# Nanobody mutations at the surface of a ketosteroid isomerase-related protein

The target was a ketosteroid isomerase-related protein from Bacteroidota: MNNIAEQNKQTVEKFFSSIEDQNFDFFQELFTTDARGFQPFAPNGFPNNLIGAEGFYKEFSEVAARFGFKSIKFFPRLILTTEDPNFIFAQFSGNVDLAQGGKYQNQYLATFKFIDGKIFEYTEYFNPIILSKTFGIPL

The starting nanobody, numbered sequentially along its chain: QVQLVESGGGLVQPGGRLRLSCAASGFDFSRYFLQWYRQSPGTERELVAAIKPLDGATDYGDSVKGRFTISRDNAKTTVYLEMNSLKPEDTATYYCSALSLRSEYWGRGTQVTVSS

Predicted starting complex, target first:
């Protein structure tokens, strides 16, 4: 019935798989040119307003290279349509092995706003306590 | 200005021991992962040992596990590598490195040569 919502849900699946596969060219195609990313639970001094697919992916890729991320998995994940076919909600866990030993395992909520089948706005709510304990970030 | 200065390298016989030190300044040392990498000519850098901020958990490369020990002294802003039972294949330049989520710093390295 609502093909727009189902297509947008499939794009969110590709969002996760492109990060898991570290495929920036494919990841970049999922976004509008002027897309915005937000991280409302980011600690003070941590980026919480990212511009475009490139800005978001650069933050991820720099951290990934610095800590030698392996076995990137967004599992389990639940992707839900809403009454607005251009607004998709996701609940998921992130799992990453660090080259320095141990794991980074966080829990997330996220929203995706779409324009014409592309992500226009991505808002990510990570657990800042887990981030702080894993990477030594103050507060 | 950030500095990481390694010391304690040298020439040692197989089966010998060395202790490397890396004196750090210019950043909030206690909040950083500290690590030692090594590189032999013609090879890629290899992670030797790491020690986490906060809980001090350690991890080691398979080739050095049980022989090397990493430790940190936050008061002296210094990270150490105790190397025991040294083998010729441990011959390399050893680099100290400090990581945070947002920053990565490297020392210039110190040479360790294990030879009869």
């Amino acid at each position: 019935m609502n093909n727009i919502a189902e297509q947008n849900k499939q794009t969110v699946e590709k969002f996760f798989s492109s990060i898991e596969d570290q495929n920036f060219d494919f990841f970049q195609e999922l976004f509008t040119t002027d897309a915005r990313g937000f991280q409302p639970f980011a600690p003070n001094g941590f980026p919480n307003n990212l511009i475009g697919a490139e800005g978001f992916y650069k933050e991820f890729s720099e951290v990934a290279a610095r800590f030698g991320f392996k076995s990137i998995k967004f599992f389990p994940r639940l992707i839900l349509t809403t009454e607005d076919p251009n607004f998709i909600f996701a609940q998921f866990s992130g799992n990453v092995d660090l080259a320095q030993g141990g794991k980074y395992q966080n829990q997330y909520l996220a929203t995706f706003k779409f324009i014409d089948g592309k992500i226009f706005e991505y808002t990510e709510y990570f657990n800042p306590i887990i981030l702080s304990k894993t990477f030594g970030i103050p507060l | 200005q950030v500095q990481l200065v390694e010391s304690g390298g040298g020439l040692v016989q197989p089966g010998g021991r060395l202790r490397l030190s890396c004196a750090a300044s210019g950043f909030d040392f206690s909040r950083y992962f500290l690590q030692w990498y090594r590189q032999s000519p013609g090879t890629e850098r290899e992670l030797v040992a790491a020690i986490k901020p906060l809980d001090g958990a350690t991890d080691y490369g398979d080739s050095v596990k049980g022989r090397f020990t990493i430790s940190r002294d936050n008061a002296k802003t210094t990270v150490y590598l105790e190397m025991n039972s040294l083998k010729p294949e441990d011959t390399a330049t050893y680099y100290c490195s400090a990581l945070s989520l947002r920053s990565e710093y490297w020392g210039r390295g110190t040479q360790v040569t294990v030879s009869s």

Every structure and binding effect here was computed by a structure prediction model, so each is a plausible estimate and none is a measurement.

## CDR3 and the target helix bearing R66

The first variant, S103->P in CDR3, was predicted to destabilize the complex severely compared with the starting design, our initial reference. The serine had only grazed target R66, yet with proline the nanobody could no longer be placed reliably. So light a contact hardly explains the loss. Proline restricts the backbone and removes its amide hydrogen, which may have disturbed the shape of the loop.

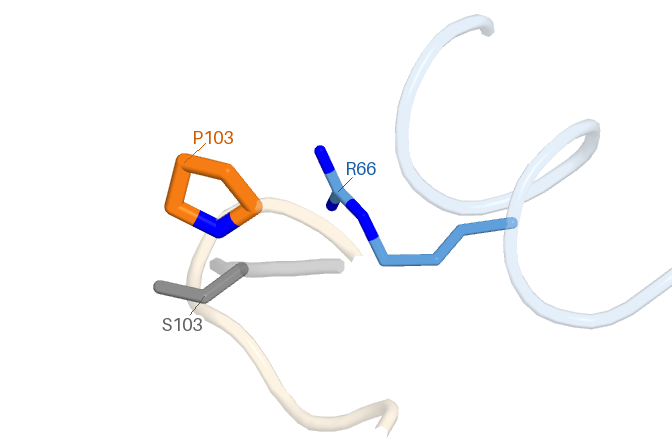
S103->P laid onto the reference pose near target R66, with the old side chain gray, the new one orange and target residues blue. Each close-up shows one of several predicted models, with close polar atoms joined by dashes; the text follows the consensus of the predictions, so the two can differ.

With L99->Y/S100->R, also in CDR3, predicted affinity fell steeply. Binder L99 had rested against target R66 and F67, while S100 only brushed them. The variant had no dependable pose. A bulkier ring could have crowded the site, or the new arginine could have been repelled by R66, and the paired change cannot separate these possibilities.

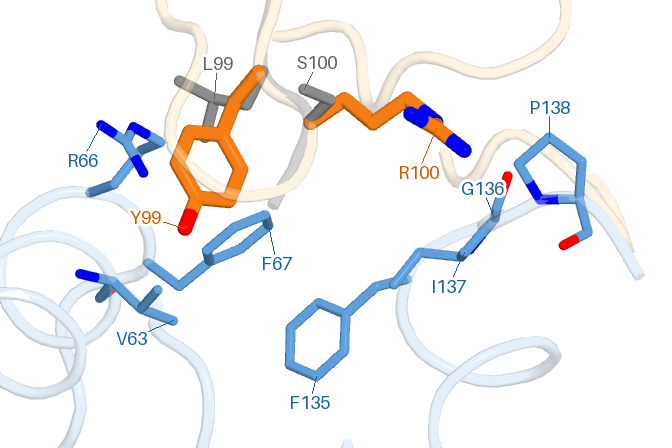
L99->Y/S100->R laid onto the reference pose, with target V63, R66, F67 and F135 to P138.

R102->D was predicted to bind far more weakly. This CDR3 arginine had lain against target P47, and the model found no convincing placement for the aspartate variant. A short carboxylate lacks the aliphatic stretch that lets arginine lean on a proline ring, and I suspect that this loss, or the reversed charge, was responsible.

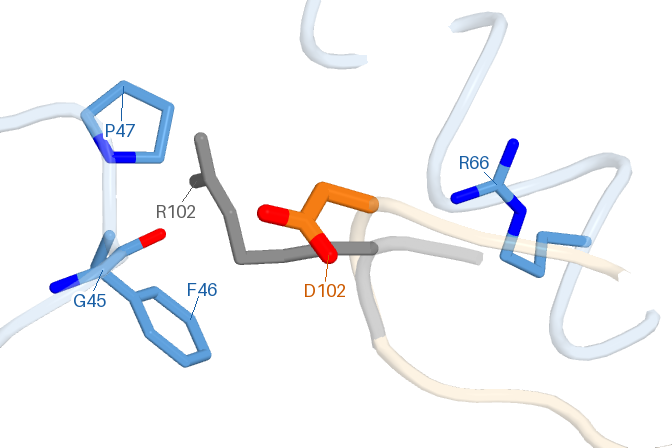
R102->D beside target G45, F46, P47 and R66.

The modelled interface deteriorated badly with D59->P/L101->M. Binder D59, in CDR2, had touched target Q100 and G101. Binder L101, in CDR3, had sat in a hydrophobic patch formed by target F46, V63, L131, F135 and I137, with its backbone hydrogen-bonded to R66. The variant's pose was too uncertain to read. Methionine is a mild substitute for leucine, which makes the proline a natural suspect, but neither was tested alone.

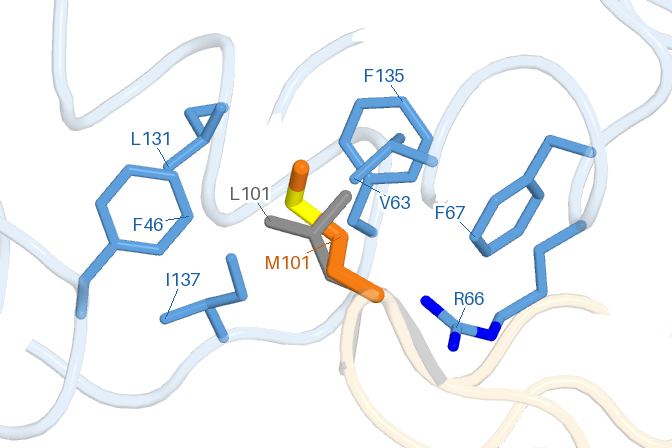
The L101->M mutation among target F46, V63, R66, F67, L131, F135 and I137.

L99->A/S103->G was predicted to weaken the complex greatly, and again no reliable pose emerged. Alanine removed most of the side chain that had met target R66 and F67, while glycine replaced a serine at the fringe of R66. Less nonpolar contact and a floppier CDR3 could both have contributed. The starting design remained the reference.

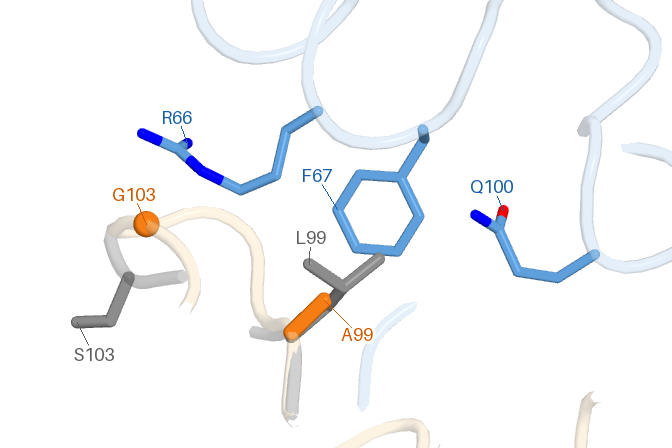
L99->A/S103->G laid onto the reference pose beside target R66, F67 and Q100.

## The hydrophobic patch and the flanking CDRs

For R31->Y/L101->W, predicted affinity rose, and this variant became the reference. In CDR1, tyrosine lay against target P138 just as arginine had. In CDR3, tryptophan kept the leucine's contacts with target F46, V63, L131, F135 and I137, retained the backbone hydrogen bond to R66, and added a hydrogen bond to target E59. An indole offers a broad nonpolar face with an NH donor on its edge, which plausibly suits a greasy patch bordered by an acid. The new contact pointed toward W101, although this variant alone could not apportion the gain.

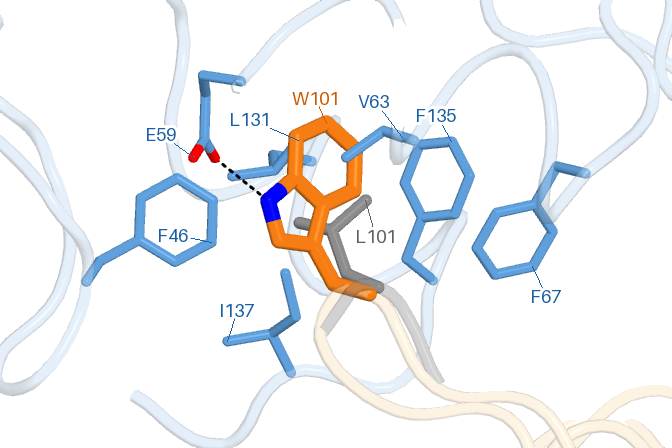
The L101->W mutation with target F46, E59, V63, F67, L131, F135 and I137.

A50->I, in CDR2, was predicted to bind much more weakly than the new reference. The alanine methyl had sat against target Q100, and with isoleucine the binding mode became uncertain. The simplest reading is that there was little room here, and a β-branched side chain took up space that Q100 needed.

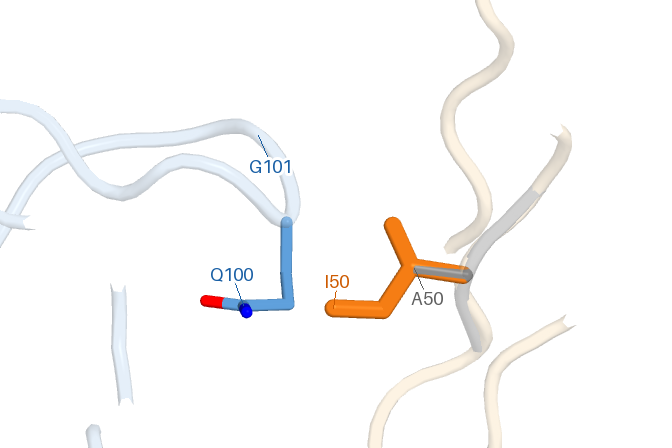
A50->I laid onto the reference pose next to target Q100 and G101.

A large predicted destabilization followed L54->Y/E104->W. L54 in CDR2 had contacted target K133 and G136, and E104 in CDR3 had lain alongside R66. The model could not settle on a pose for the variant. Both mutations added aromatic bulk, and the second also removed a negative charge near an arginine, so either crowding or electrostatics might have been at work.

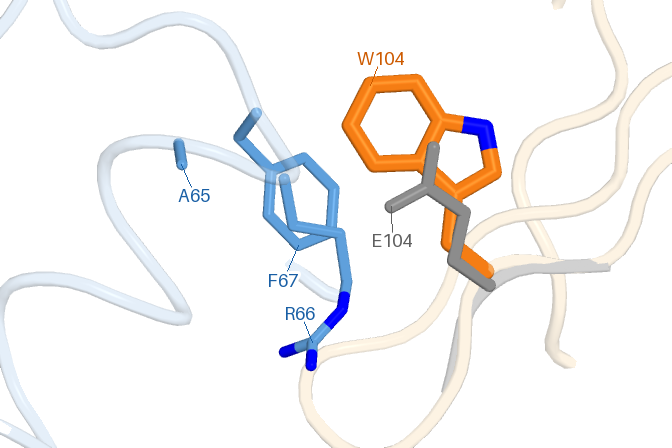
The E104->W mutation laid onto the reference pose by target A65, R66 and F67.

With W101->F/E104->Q, both in CDR3, predicted affinity dropped sharply and no trustworthy pose remained. Phenylalanine would cover less of the hydrophobic patch than tryptophan and could not donate the hydrogen bond to target E59. Glutamine kept the shape of E104 but gave up its charge beside R66. Since the smaller leucine had supported a pose at position 101, I would not assume that ring size alone was the trouble.

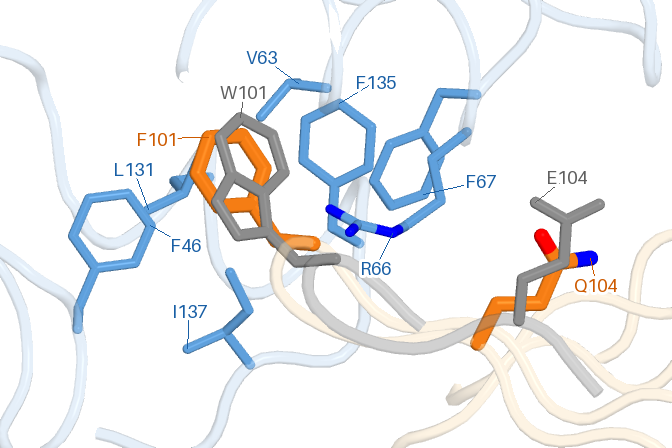
W101->F/E104->Q with target R66 and the surrounding F46, V63, F67, L131, F135 and I137.

## The target loops around A99 and G45

S30->R/D59->N was predicted to stabilize the complex, and both mutations were carried forward. Position 30, in CDR1, made no persistent contact with the target as either serine or arginine. Binder N59 kept the aspartate's contacts with target Q100 and G101 and added a hydrogen bond to the backbone of target A99. An amide can donate to a carbonyl where a carboxylate cannot, which offers a likely explanation, though N59 was never tested alone. Across the interface, binder R102 also gained a hydrogen bond to the backbone of target G45.

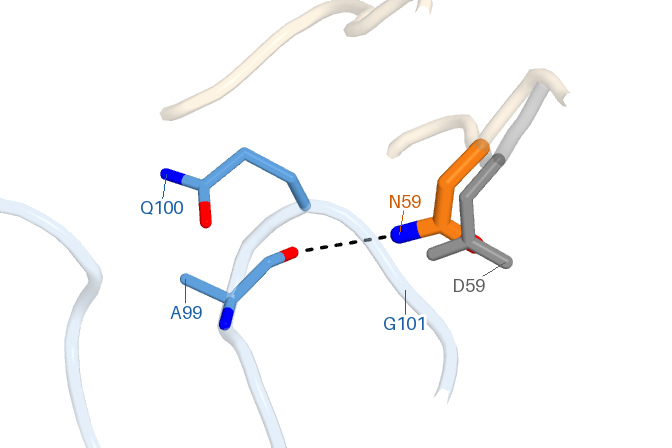
The D59->N mutation beside target A99, Q100 and G101.

L99->D made the modelled interface far worse, leaving no credible placement. One might have expected an aspartate to pair with target R66, but the leucine had also lain against F67. Putting a short, charged group against that ring probably carried a desolvation cost while giving up nonpolar contact.

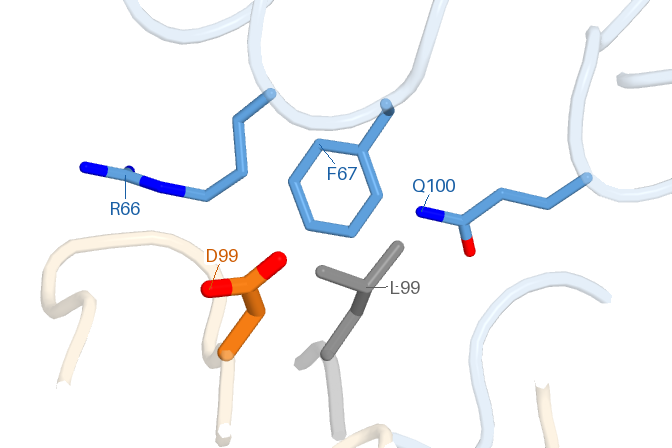
L99->D facing target R66, F67 and Q100.

R102->W was predicted to bind more tightly and became the next reference. By this stage the arginine had been hydrogen-bonding to the backbone of target G45 and touching F46. Tryptophan preserved both interactions, spread against G45 and I137, and gained a hydrogen bond from its own backbone to R66. The indole apparently supplied a donor as arginine had, while covering more nonpolar surface. Positive charge was therefore dispensable here, and the earlier aspartate probably suffered from being short, acidic and unable to donate.

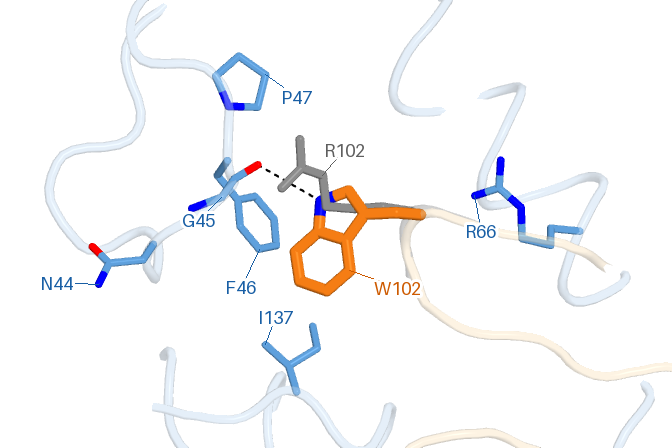
R102->W among target N44, G45, F46, P47, R66 and I137.

## CDR1 and the residues around target F67 and F135

With F33->P in CDR1, the complex was predicted to be much less stable, and its geometry became unreliable. The phenylalanine had bridged target F67, Q100 and F135, bringing its ring against aromatic residues from separate helices. Proline could not span that distance and may also have distorted the binder's backbone.

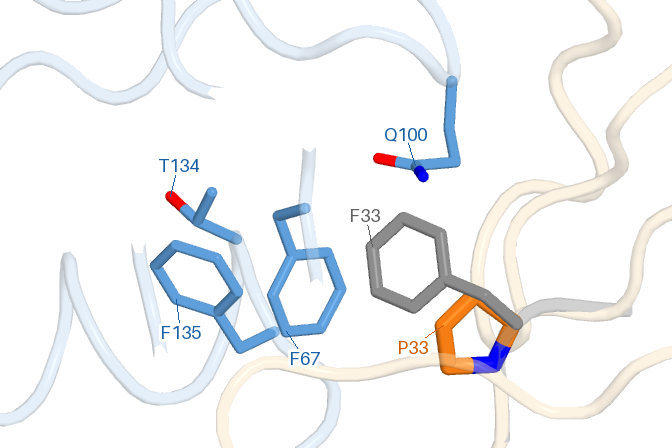
F33->P laid onto the reference pose with target F67, Q100, T134 and F135.

Y31->F/S103->N left predicted affinity essentially unchanged, so the reference was retained. Phenylalanine kept the tyrosine's contact with target P138 and also touched G136, while asparagine skimmed R66 as serine had. Unless the effects cancelled, neither the tyrosine hydroxyl nor the exact polar side chain at 103 mattered much. That fits the idea that proline at 103 had acted through the backbone.

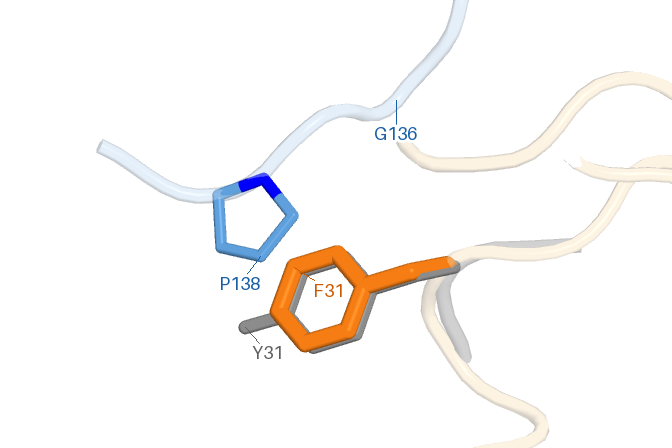
The Y31->F mutation next to target G136 and P138.

L99->A, this time alone, was predicted to bind more weakly. Leucine in the current reference reached target R66, F67 and Q100. Alanine still met R66 and F67 but lost Q100, which now lay against binder Q35. The pose survived, presumably with a less well filled interface. The loss was milder than with L99->A/S103->G, but the reference had changed too, so the difference cannot be assigned to the glycine.

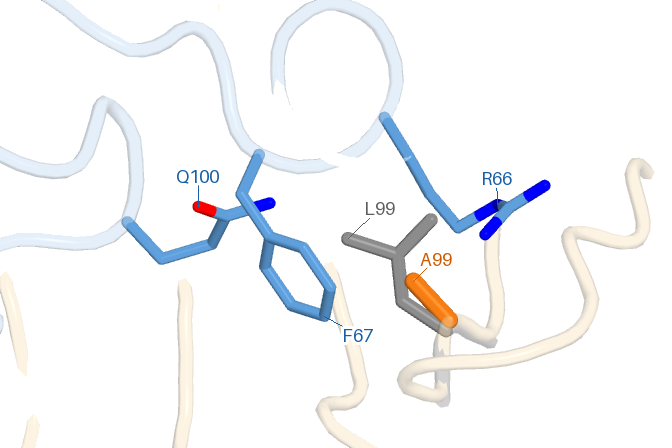
L99->A beside target R66, F67 and Q100.

Predicted affinity fell heavily with W101->K, even though the lysine touched the same hydrophobic target residues and kept the backbone hydrogen bond to R66. The tryptophan's bond to target E59 was already absent in this reference, and lysine formed none. Nearby, binder W102 lost its contact and hydrogen bond with target G45 and touched P47 instead, while binder L99 lost Q100. I infer that a thin, charged chain served the nonpolar patch poorly and unsettled its CDR3 neighbours. Touching the same residues need not mean fitting them equally well.

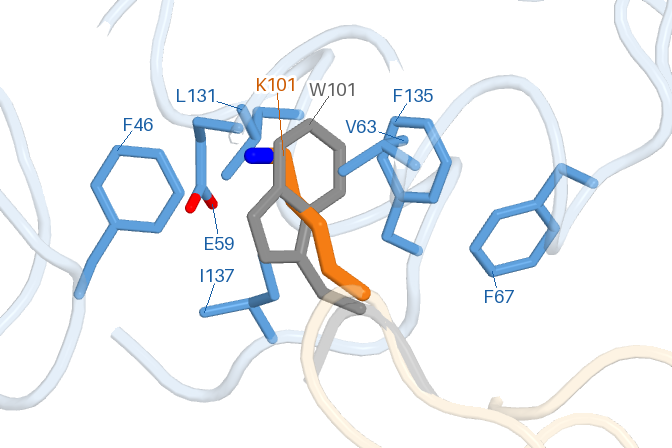
W101->K with target F46, E59, V63, F67, L131, F135 and I137.

The modelled interface deteriorated greatly with F33->S/N59->T, and no pose could be trusted. Serine removed the CDR1 ring that had met target F67, Q100 and F135. Threonine shortened the CDR2 side chain that had bonded to the backbone of target A99 and touched Q100 and G101. The result agreed with F33->P in suggesting a need for the ring, but the threonine's share remained unknown.

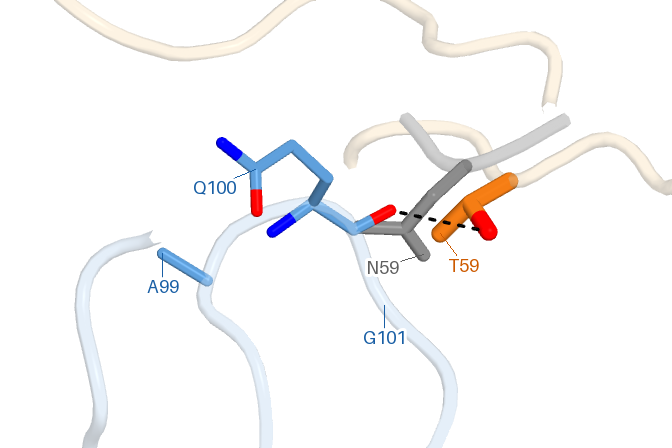
The N59->T mutation near target A99, Q100 and G101.

Y31->R, which restored the starting residue, was predicted to bind about as well as the reference and was not carried forward. Arginine kept the contact with target P138 and hydrogen-bonded to the backbone of G136, while binder L54 lost its contact with G136. Position 31 thus seemed tolerant. Although tested in a later background, this reversal suggests that L101->W supplied most of the gain in R31->Y/L101->W.

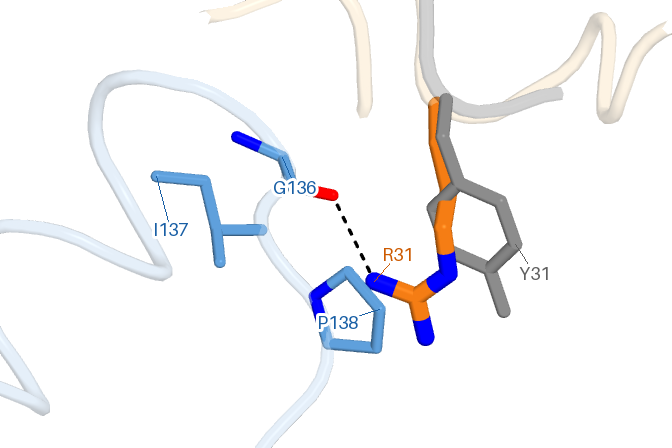
Y31->R beside target G136, I137 and P138.

## What the target wants from a binder

The best design combined S30->R/R31->Y/D59->N/L101->W/R102->W. It had a confidently modelled interface and was predicted to bind far more tightly than the starting nanobody.

Its sequence: QVQLVESGGGLVQPGGRLRLSCAASGFDFRYYFLQWYRQSPGTERELVAAIKPLDGATNYGDSVKGRFTISRDNAKTTVYLEMNSLKPEDTATYYCSALSWWSEYWGRGTQVTVSS

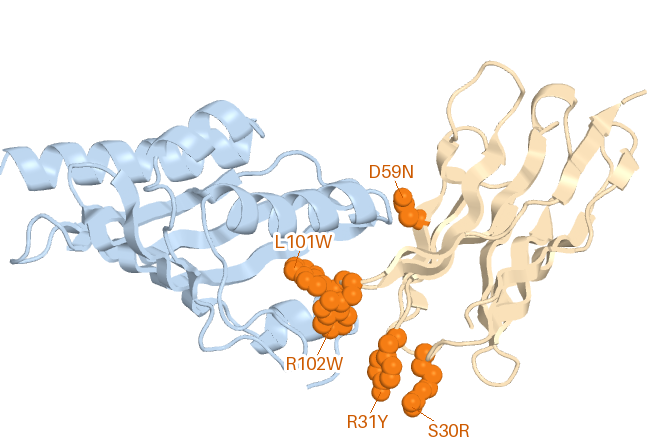
The final complex, with the target pale blue, the binder pale orange and the side chains that differ from the start shown as orange spheres.

The predictions favor large, uncharged aromatics at binder positions 101 and 102. W101 covered the patch of target F46, V63, L131, F135 and I137, while W102 extended over F46 and I137 and bonded to the backbone of G45. Both also engaged target R66 through their own backbones. Beside them, the models favor a medium-sized aliphatic residue at binder 99, against R66, F67 and Q100, and an aromatic ring at binder 33, between F67 and F135.

Around target A99 to G101, the preference appears to be for a compact, polar fit, with a small residue at binder 50, Q35 bonded to Q100, and an amide donor at binder 59. E104 beside R66 is worth keeping, although it was only ever changed together with another residue. Position 31 accepted aromatics or arginine, position 103 appeared to accept asparagine, and R30 had no evident role in contact.

The predictions argue against acidic side chains at binder 99 or 102, lysine at 101, trimming L99, enlarging A50, and proline at 33 or 103.